# Recognizing a helix and its polar edges on peptidyl-tRNA hydrolase

This site on peptidyl-tRNA hydrolase from Nematocera posed a mixed chemical problem. A binder had to cover a helix whose glycine and alanines offered little side-chain surface, while meeting charged and polar groups at one end and larger hydrophobic groups at the other.

The target sequence was: MVLVVRSDLGLRKGKIASQCAHAAVMCYMRSASVNQAKLNSWLVQGQPKIVVKVENLEEMVEIAKKANEKRVVAEIVRDAGRTQISSGTETVLGLGPDSSDVIDSLAGHLKLL

The starting 63-residue minibinder was: GKVIIDVYLQGDDPNIVGVKVEKIEDGEVVETVEADSITFEQLEEIALRMVDEDDEVVINFVQ

Predicted structure:
Amino acid sequence: MVLVVRSDLGLRKGKIASQCAHAAVMCYMRSASVNQAKLNSWLVQGQPKIVVKVENLEEMVEIAKKANEKRVVAEIVRDAGRTQISSGTETVLGLGPDSSDVIDSLAGHLKLL
Amino acid sequence: GKVIIDVYLQGDDPNIVGVKVEKIEDGEVVETVEADSITFEQLEEIALRMVDEDDEVVINFVQ
């Protein structure tokens, strides 16, 4: 599973952590519905999560579009607007869980957060 | 320091979770917050208070 954070938003680490946790839960539950075998494999592997960054919404949306084309679970967290940023702002894109090769094809070029 | 966020999945609603949040300084737990059914907005409030910018943060799913 890869979690893609918008670095352009300047979020505090506590907010990054909560938004990442939300994206991961959404990915977990979507995968339980549509791809239980990949989910179970990820759980057995110790739930590996890699956190990476994009610099703007356009990069995030492009990755999400490519994920959908490849039938990879992609979930976007939108902030409730309680702190730092406006309501509905896209903050984190969750990808997977899926095979390392497929995830790397989508996000392997992104820098670690 | 270090903050560990254990997430307990609650049914089929991805917006409601149980959590255990532990803050660790010098290898010792210095604060623990537990909640059974909270929103991610409520988790955000907890995390904003407990996580310092130099902390390592680990998120685990417990199920």

The binder presented a helix, a strand and neighboring loops to the site. Each round compared a mutated binder with the incumbent, the best design so far. All structures and binding outcomes here were computed, not measured.

## Round 1: V51D and D54E

Binder loop residue V51 rested against target K13 and G14, while D54 grazed K13. If tested, V51D with D54E was expected to finish far behind the incumbent. D51 hydrogen-bonded to the G14 backbone, but both it and binder E53 lost packing against K13. Placing a charge there probably disturbed the loop.

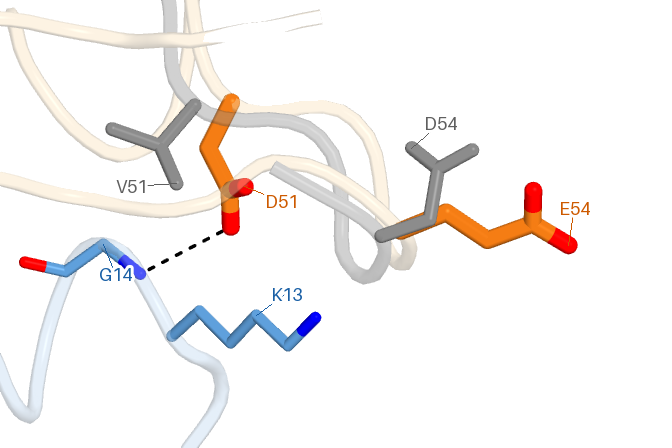
V51D and D54E beside target K13 and G14, with old side chains gray, new ones orange and target residues blue. The close-ups each come from a single predicted structure, whose polar contacts are dashed; a bond that most other predictions lack is treated as absent in the text.

## Round 2: F40A and E44D

On the binder helix, F40 covered target A21, H22 and V25, while E44 formed a salt bridge with target K15 and hydrogen bonds to Q19 and T83. Relative to the incumbent, F40A with E44D was predicted to bind better, and both were carried forward. A40 touched only H22, and D44 kept the bridge while bonding to target S18 and Q19. New packing by binder V17 and V57 suggested that the interface had resettled.

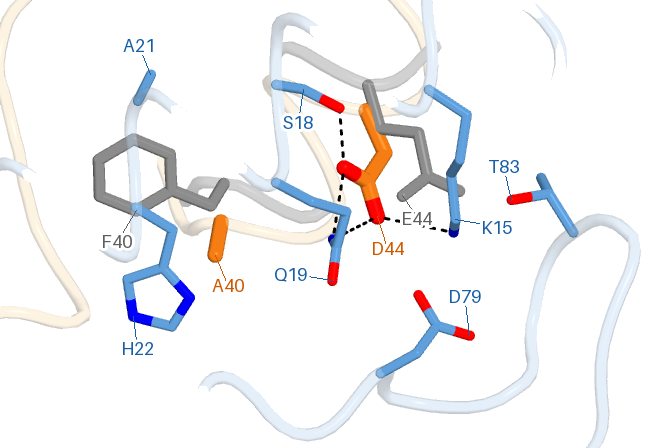
E44D and F40A among target K15, S18, Q19, A21 and H22.

## Round 3: A47H and V57R

Binder helix residue A47 lay against target G14, and strand residue V57 against target A17. The A47H, V57R variant performed far worse than the incumbent in prediction. No reliable bound arrangement emerged; perhaps these bulky polar groups could not be buried against such small residues.

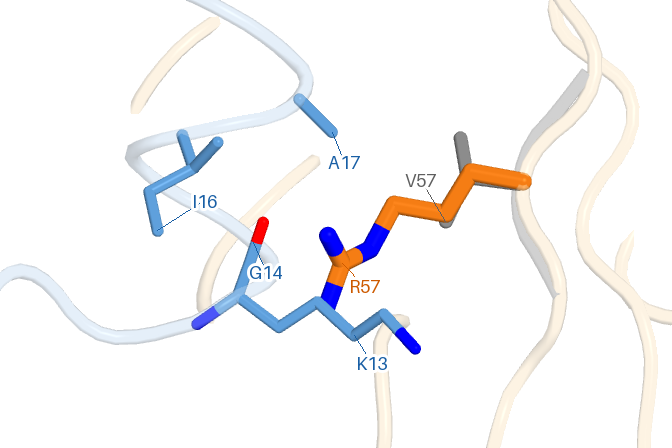
V57R laid onto the earlier design's pose, near target K13, G14 and A17.

## Round 4: D13V and F61Y

Binder D13 skimmed target M29 from a loop, while strand residue F61 contacted target A24, V25, Y28, W42 and Q47. Evaluating D13V with F61Y gave a far looser predicted binder. Its placement was uncertain, so the cost of burying a hydroxyl remained only a possible explanation.

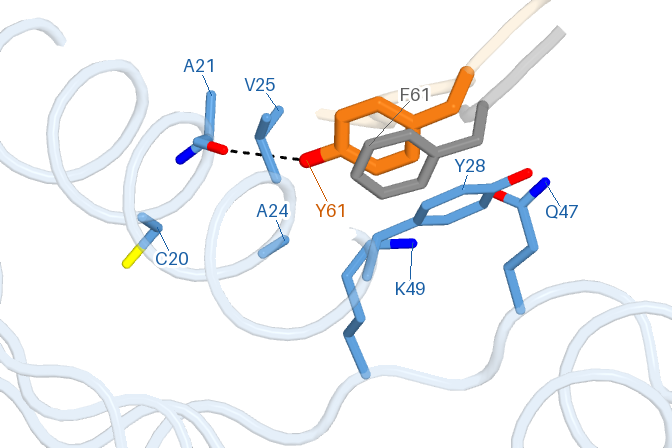
F61Y near target A24, V25, Y28 and Q47.

## Round 5: L9F and D54L

In the binder loops, L9 met target V25, Y28 and M29, and D54 brushed target K13. With L9F and D54L, predicted affinity fell sharply. F9 kept the same partners, L54 had none, and binder E41 and I59 each lost some packing. These modest changes did not readily explain the drop.

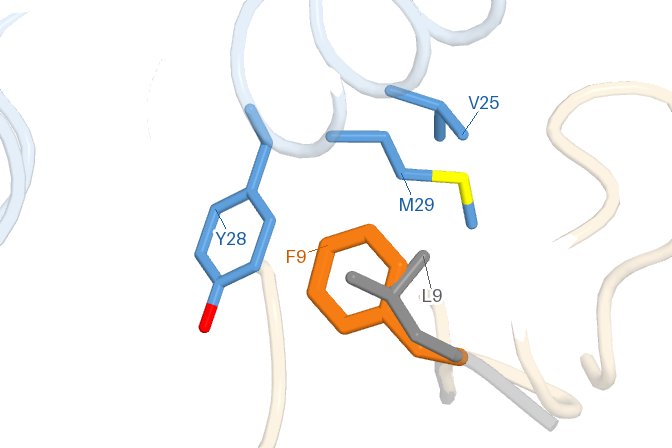
L9F beside target V25, Y28 and M29.

## Round 6: L43I, A47H and D55Q

Binder helix residues L43 and A47 touched target S18 and G14, respectively, and the D55 loop backbone bonded to target K13. In a test, L43I, A47H and D55Q would be expected to trail the incumbent badly. The complex could not be modelled confidently, and the recurrence of H47 made it a suspect.

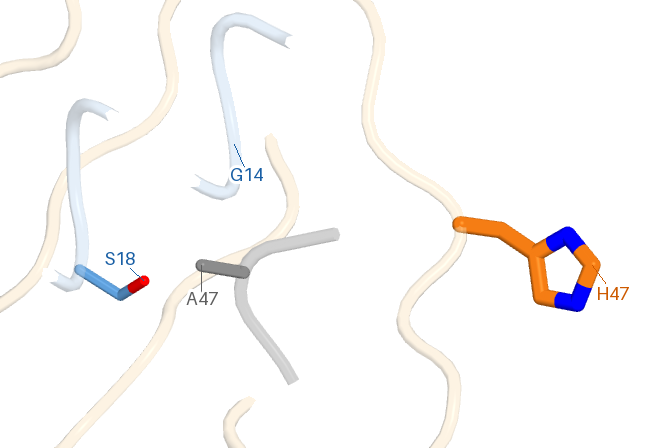
A47H laid onto the earlier design's pose, near target G14 and S18.

## Round 7: A40Y and L48H

Binder A40 touched target H22, while helix residue L48 nestled among target R12, G14, K15 and T83. Compared with the incumbent, A40Y with L48H was predicted to bind far worse. Y40 reached target V25, but H48 lost G14 and K15, suggesting that histidine filled leucine's space poorly.

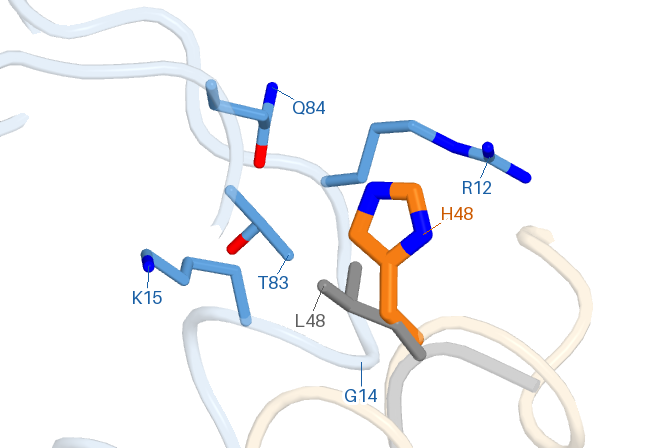
L48H among target R12, G14, K15 and T83.

## Round 8: P14W, L48D and E53Y

Binder loop residue P14 met target M26 and M29, L48 occupied its niche, and loop residue E53 engaged target R12 and K13. Against the target, the P14W, L48D, E53Y variant was computed to perform far worse. Without a dependable pose, the cause remained open, although aspartate seemed ill suited to replacing leucine's nonpolar surface.

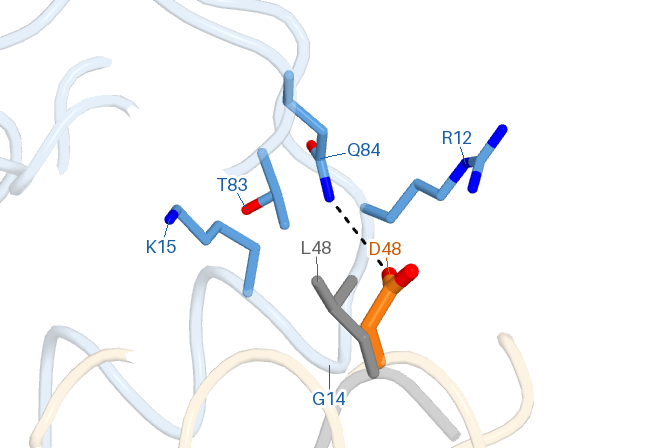
L48D near target R12, G14, K15 and T83.

## Round 9: D44T and I59W

Binder D44 paired with target K15, and strand residue I59 lay against target C20, A21 and K49. D44T with I59W yielded a much weaker predicted binder. No trustworthy placement resulted; losing the charge and crowding the target helix with tryptophan were both plausible causes.

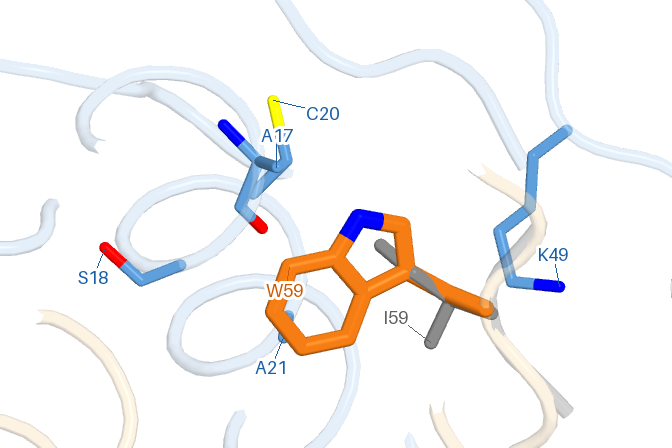
I59W laid onto the earlier design's pose, near target C20, A21 and K49.

## Round 10: D44E, A47L and F61I

Binder D44 bridged to target K15, A47 touched only target G14, and F61 covered the patch around target V25. With D44E, A47L and F61I, predicted affinity improved, making this the incumbent. E44 added a hydrogen bond to target T83, L47 spanned target G14, A17 and S18, and I61 retained target A24, V25 and Y28. Fuller coverage of the helix probably helped, though no mutation was isolated.

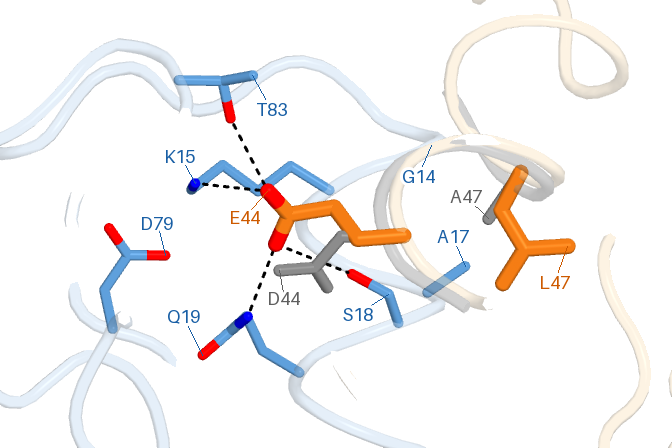
D44E and A47L along target G14, K15, A17, S18 and T83.

## Round 11: L48F, E53N and I61V

Binder L48 sat by target G14, E53 against target K13, and I61 over target V25. If tested, L48F, E53N and I61V were expected to fall far short of the incumbent. F48 lost target G14 and T83, N53 kept its hydrogen bonds but not its packing, and V61 missed V25. The fit apparently loosened at both ends.

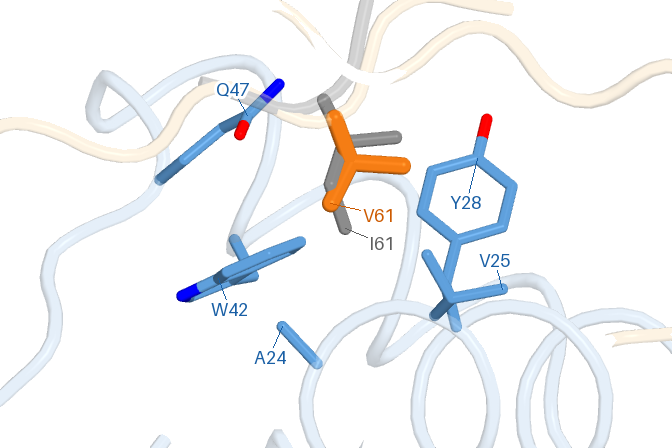
I61V near target A24, V25 and Y28.

## Round 12: V51E and I61V

Binder V51 covered target K13 and G14, and I61 covered target A24, V25 and Y28. Relative to the incumbent, V51E with I61V was modelled to bind far worse. E51 lost G14, and V61 again lost V25. Either a carboxylate at 51 or the shorter side chain at 61 could have been responsible.

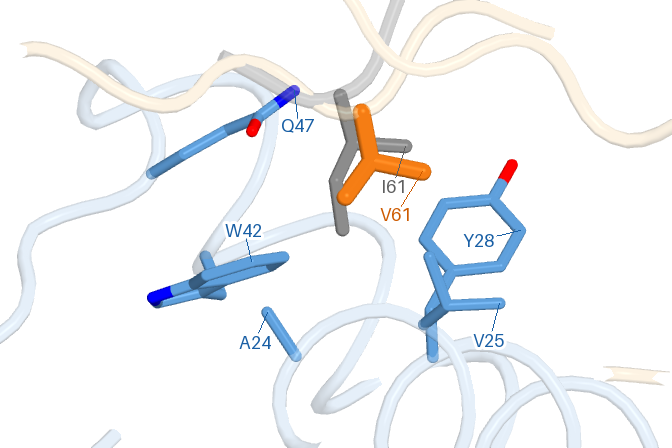
I61V with target A24, V25, Y28 and W42.

## Round 13: E45D, D55E and I61T

Binder helix residue E45 grazed target R82, D55 bonded to target K13, and I61 held its hydrophobic patch. The E45D, D55E, I61T variant performed far worse in prediction. D45 gained a salt bridge to R82 and E55 kept the backbone bond, but T61 exchanged target V25 and Y28 for a hydrogen bond to target Q47. The polar gains seemingly failed to repay the lost packing.

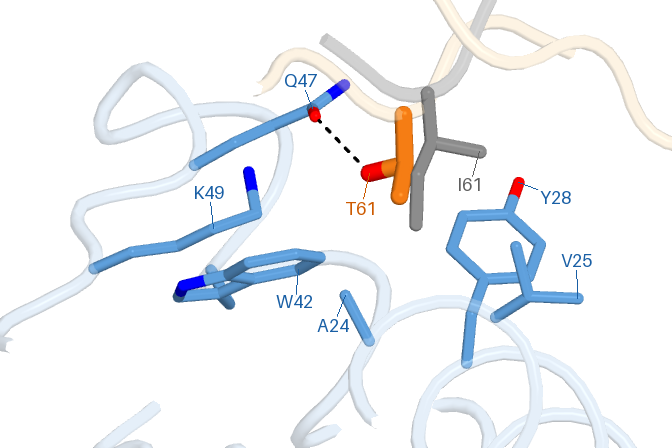
I61T near target A24, V25, Y28 and Q47.

## Round 14: L43Y, V51L and N60H

Binder L43 and strand residue N60 scarcely reached target A21 and Q47, respectively, while V51 met target K13 and G14. L43Y, V51L and N60H gave a predicted binder about as tight as the incumbent, which stayed. L51 preserved valine's contacts, consistent with tolerance for another aliphatic residue. New contacts from Y43 to target S18 and H22, and from H60 to Q47, brought no net benefit.

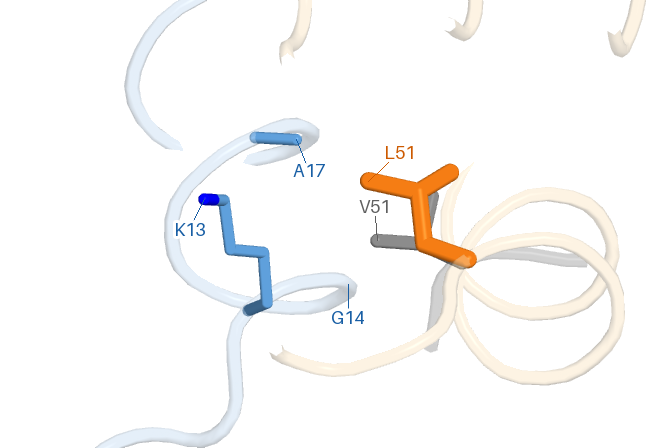
V51L beside target K13, G14 and A17.

## Round 15: V57L and I61H

Binder V57 touched target K13, and I61 met target A24, V25 and Y28. With V57L and I61H, computed affinity worsened greatly. L57 added target A17, while H61 bonded to target K49 but lost Y28. Histidine was probably too polar for this patch.

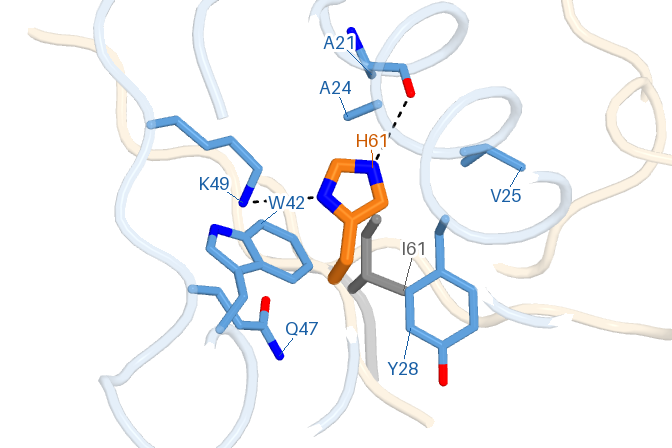
I61H near target A24, V25, Y28 and K49.

## Round 16: L48A and I61H

Binder L48 and I61 engaged opposite ends of the site, around target K15 and V25. On testing, L48A with I61H would be expected to lag far behind. A48 merely brushed target R82, and H61 left target A24 and V25 for W42 and Q47. Weakening both hydrophobic anchors was the likely cost.

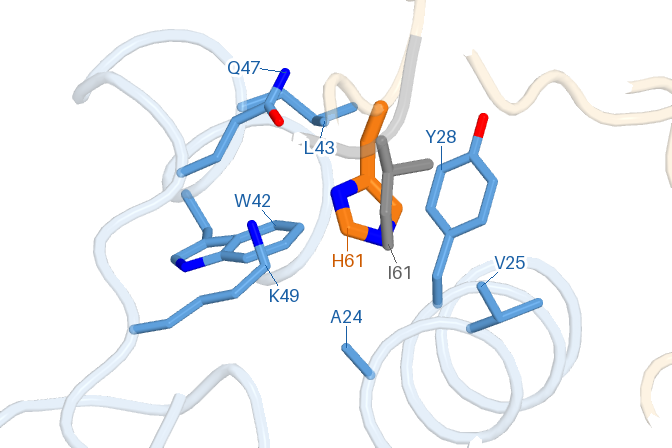
I61H among target A24, V25, Y28, W42 and Q47.

## Round 17: I5A and L48K

Binder strand residue I5 skimmed target A17, while L48 contacted target R12, G14, K15 and T83. Compared with the incumbent, I5A with L48K was predicted to bind far worse. A5 made no lasting contact, K48 retained only K15, and binder L9 and P14 lost target M29. Repulsion between the lysines probably contributed.

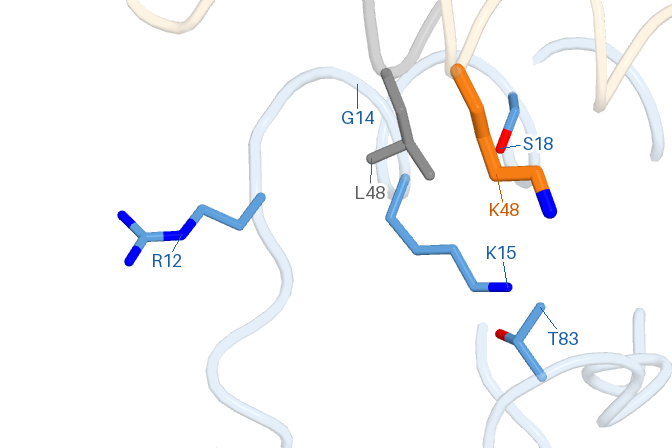
L48K near target R12, G14, K15 and T83.

## Round 18: T32V and A40F

Binder strand residue T32 had no stable target partner, and A40 touched only target H22. Against the target, the T32V, A40F variant was predicted to perform better, and it became the incumbent. V32 stayed out of contact, while F40 covered target A21, H22 and V25. The ring was the likelier contributor, although its removal had accompanied a gain in round 2, so its value may have depended on its neighbors.

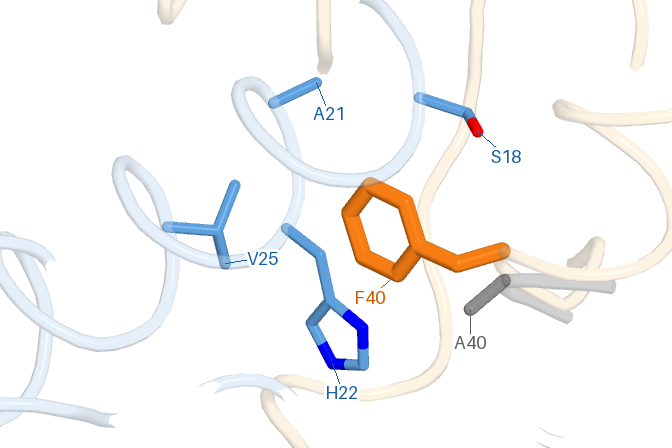
A40F beside target A21, H22 and V25.

## Round 19: V33E and N60D

Binder strand residue V33 lay clear of the target, and N60 grazed target Q47. V33E with N60D produced a predicted binder roughly as tight as the incumbent, which was retained. E33 found no partner and D60 only brushed target Q47 and K49, suggesting that both positions were peripheral.

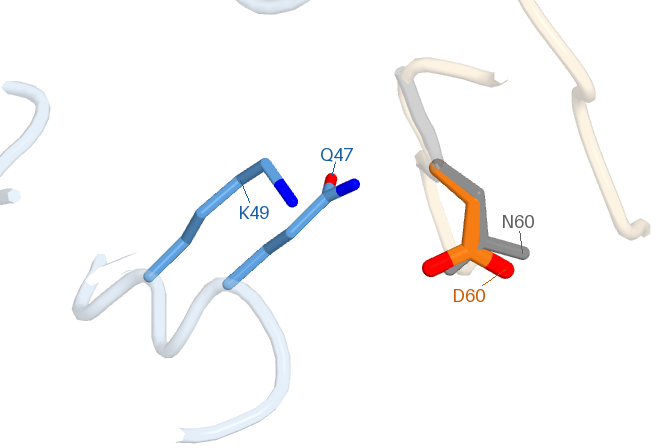
N60D near target Q47 and K49.

## The design with T32V, A47L and F61I

The best design came from round 18 and was predicted to bind far better than the start. Because positions 40 and 44 had reverted, it differed only by T32V, A47L and F61I.

Its sequence was: GKVIIDVYLQGDDPNIVGVKVEKIEDGEVVEVVEADSITFEQLEEILLRMVDEDDEVVINIVQ

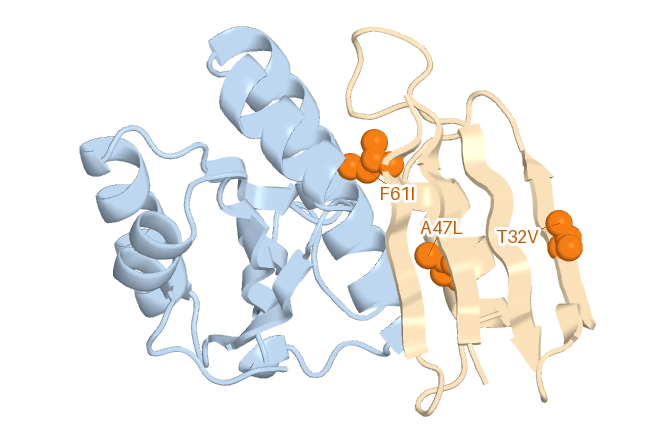
The final complex, with the target pale blue, the binder pale orange and side chains differing from the start as orange spheres.

## What the target asked of a binder

The predictions favored aliphatic binder side chains along the target helix: leucines at 47 and 48 and valine or leucine at 51 around target G14, isoleucine at 59 over target A21, and isoleucine at 61 against target A24, V25 and Y28. Phenylalanine at 40 suited this setting. An acidic residue at 44 paired with target K15, while backbone hydrogen bonds to target K13, Q47 and K49 secured the edges.

The predictions disfavored variants with acids at 51, histidine at 47, arginine at 57 or tryptophan at 59. The same held for charged, aromatic or very small residues at 48, and for shorter or more polar replacements of I61. Since mutations always came in groups, these preferences remained inferences, but extra polar bonds repeatedly failed to rescue variants that had lost hydrophobic fit.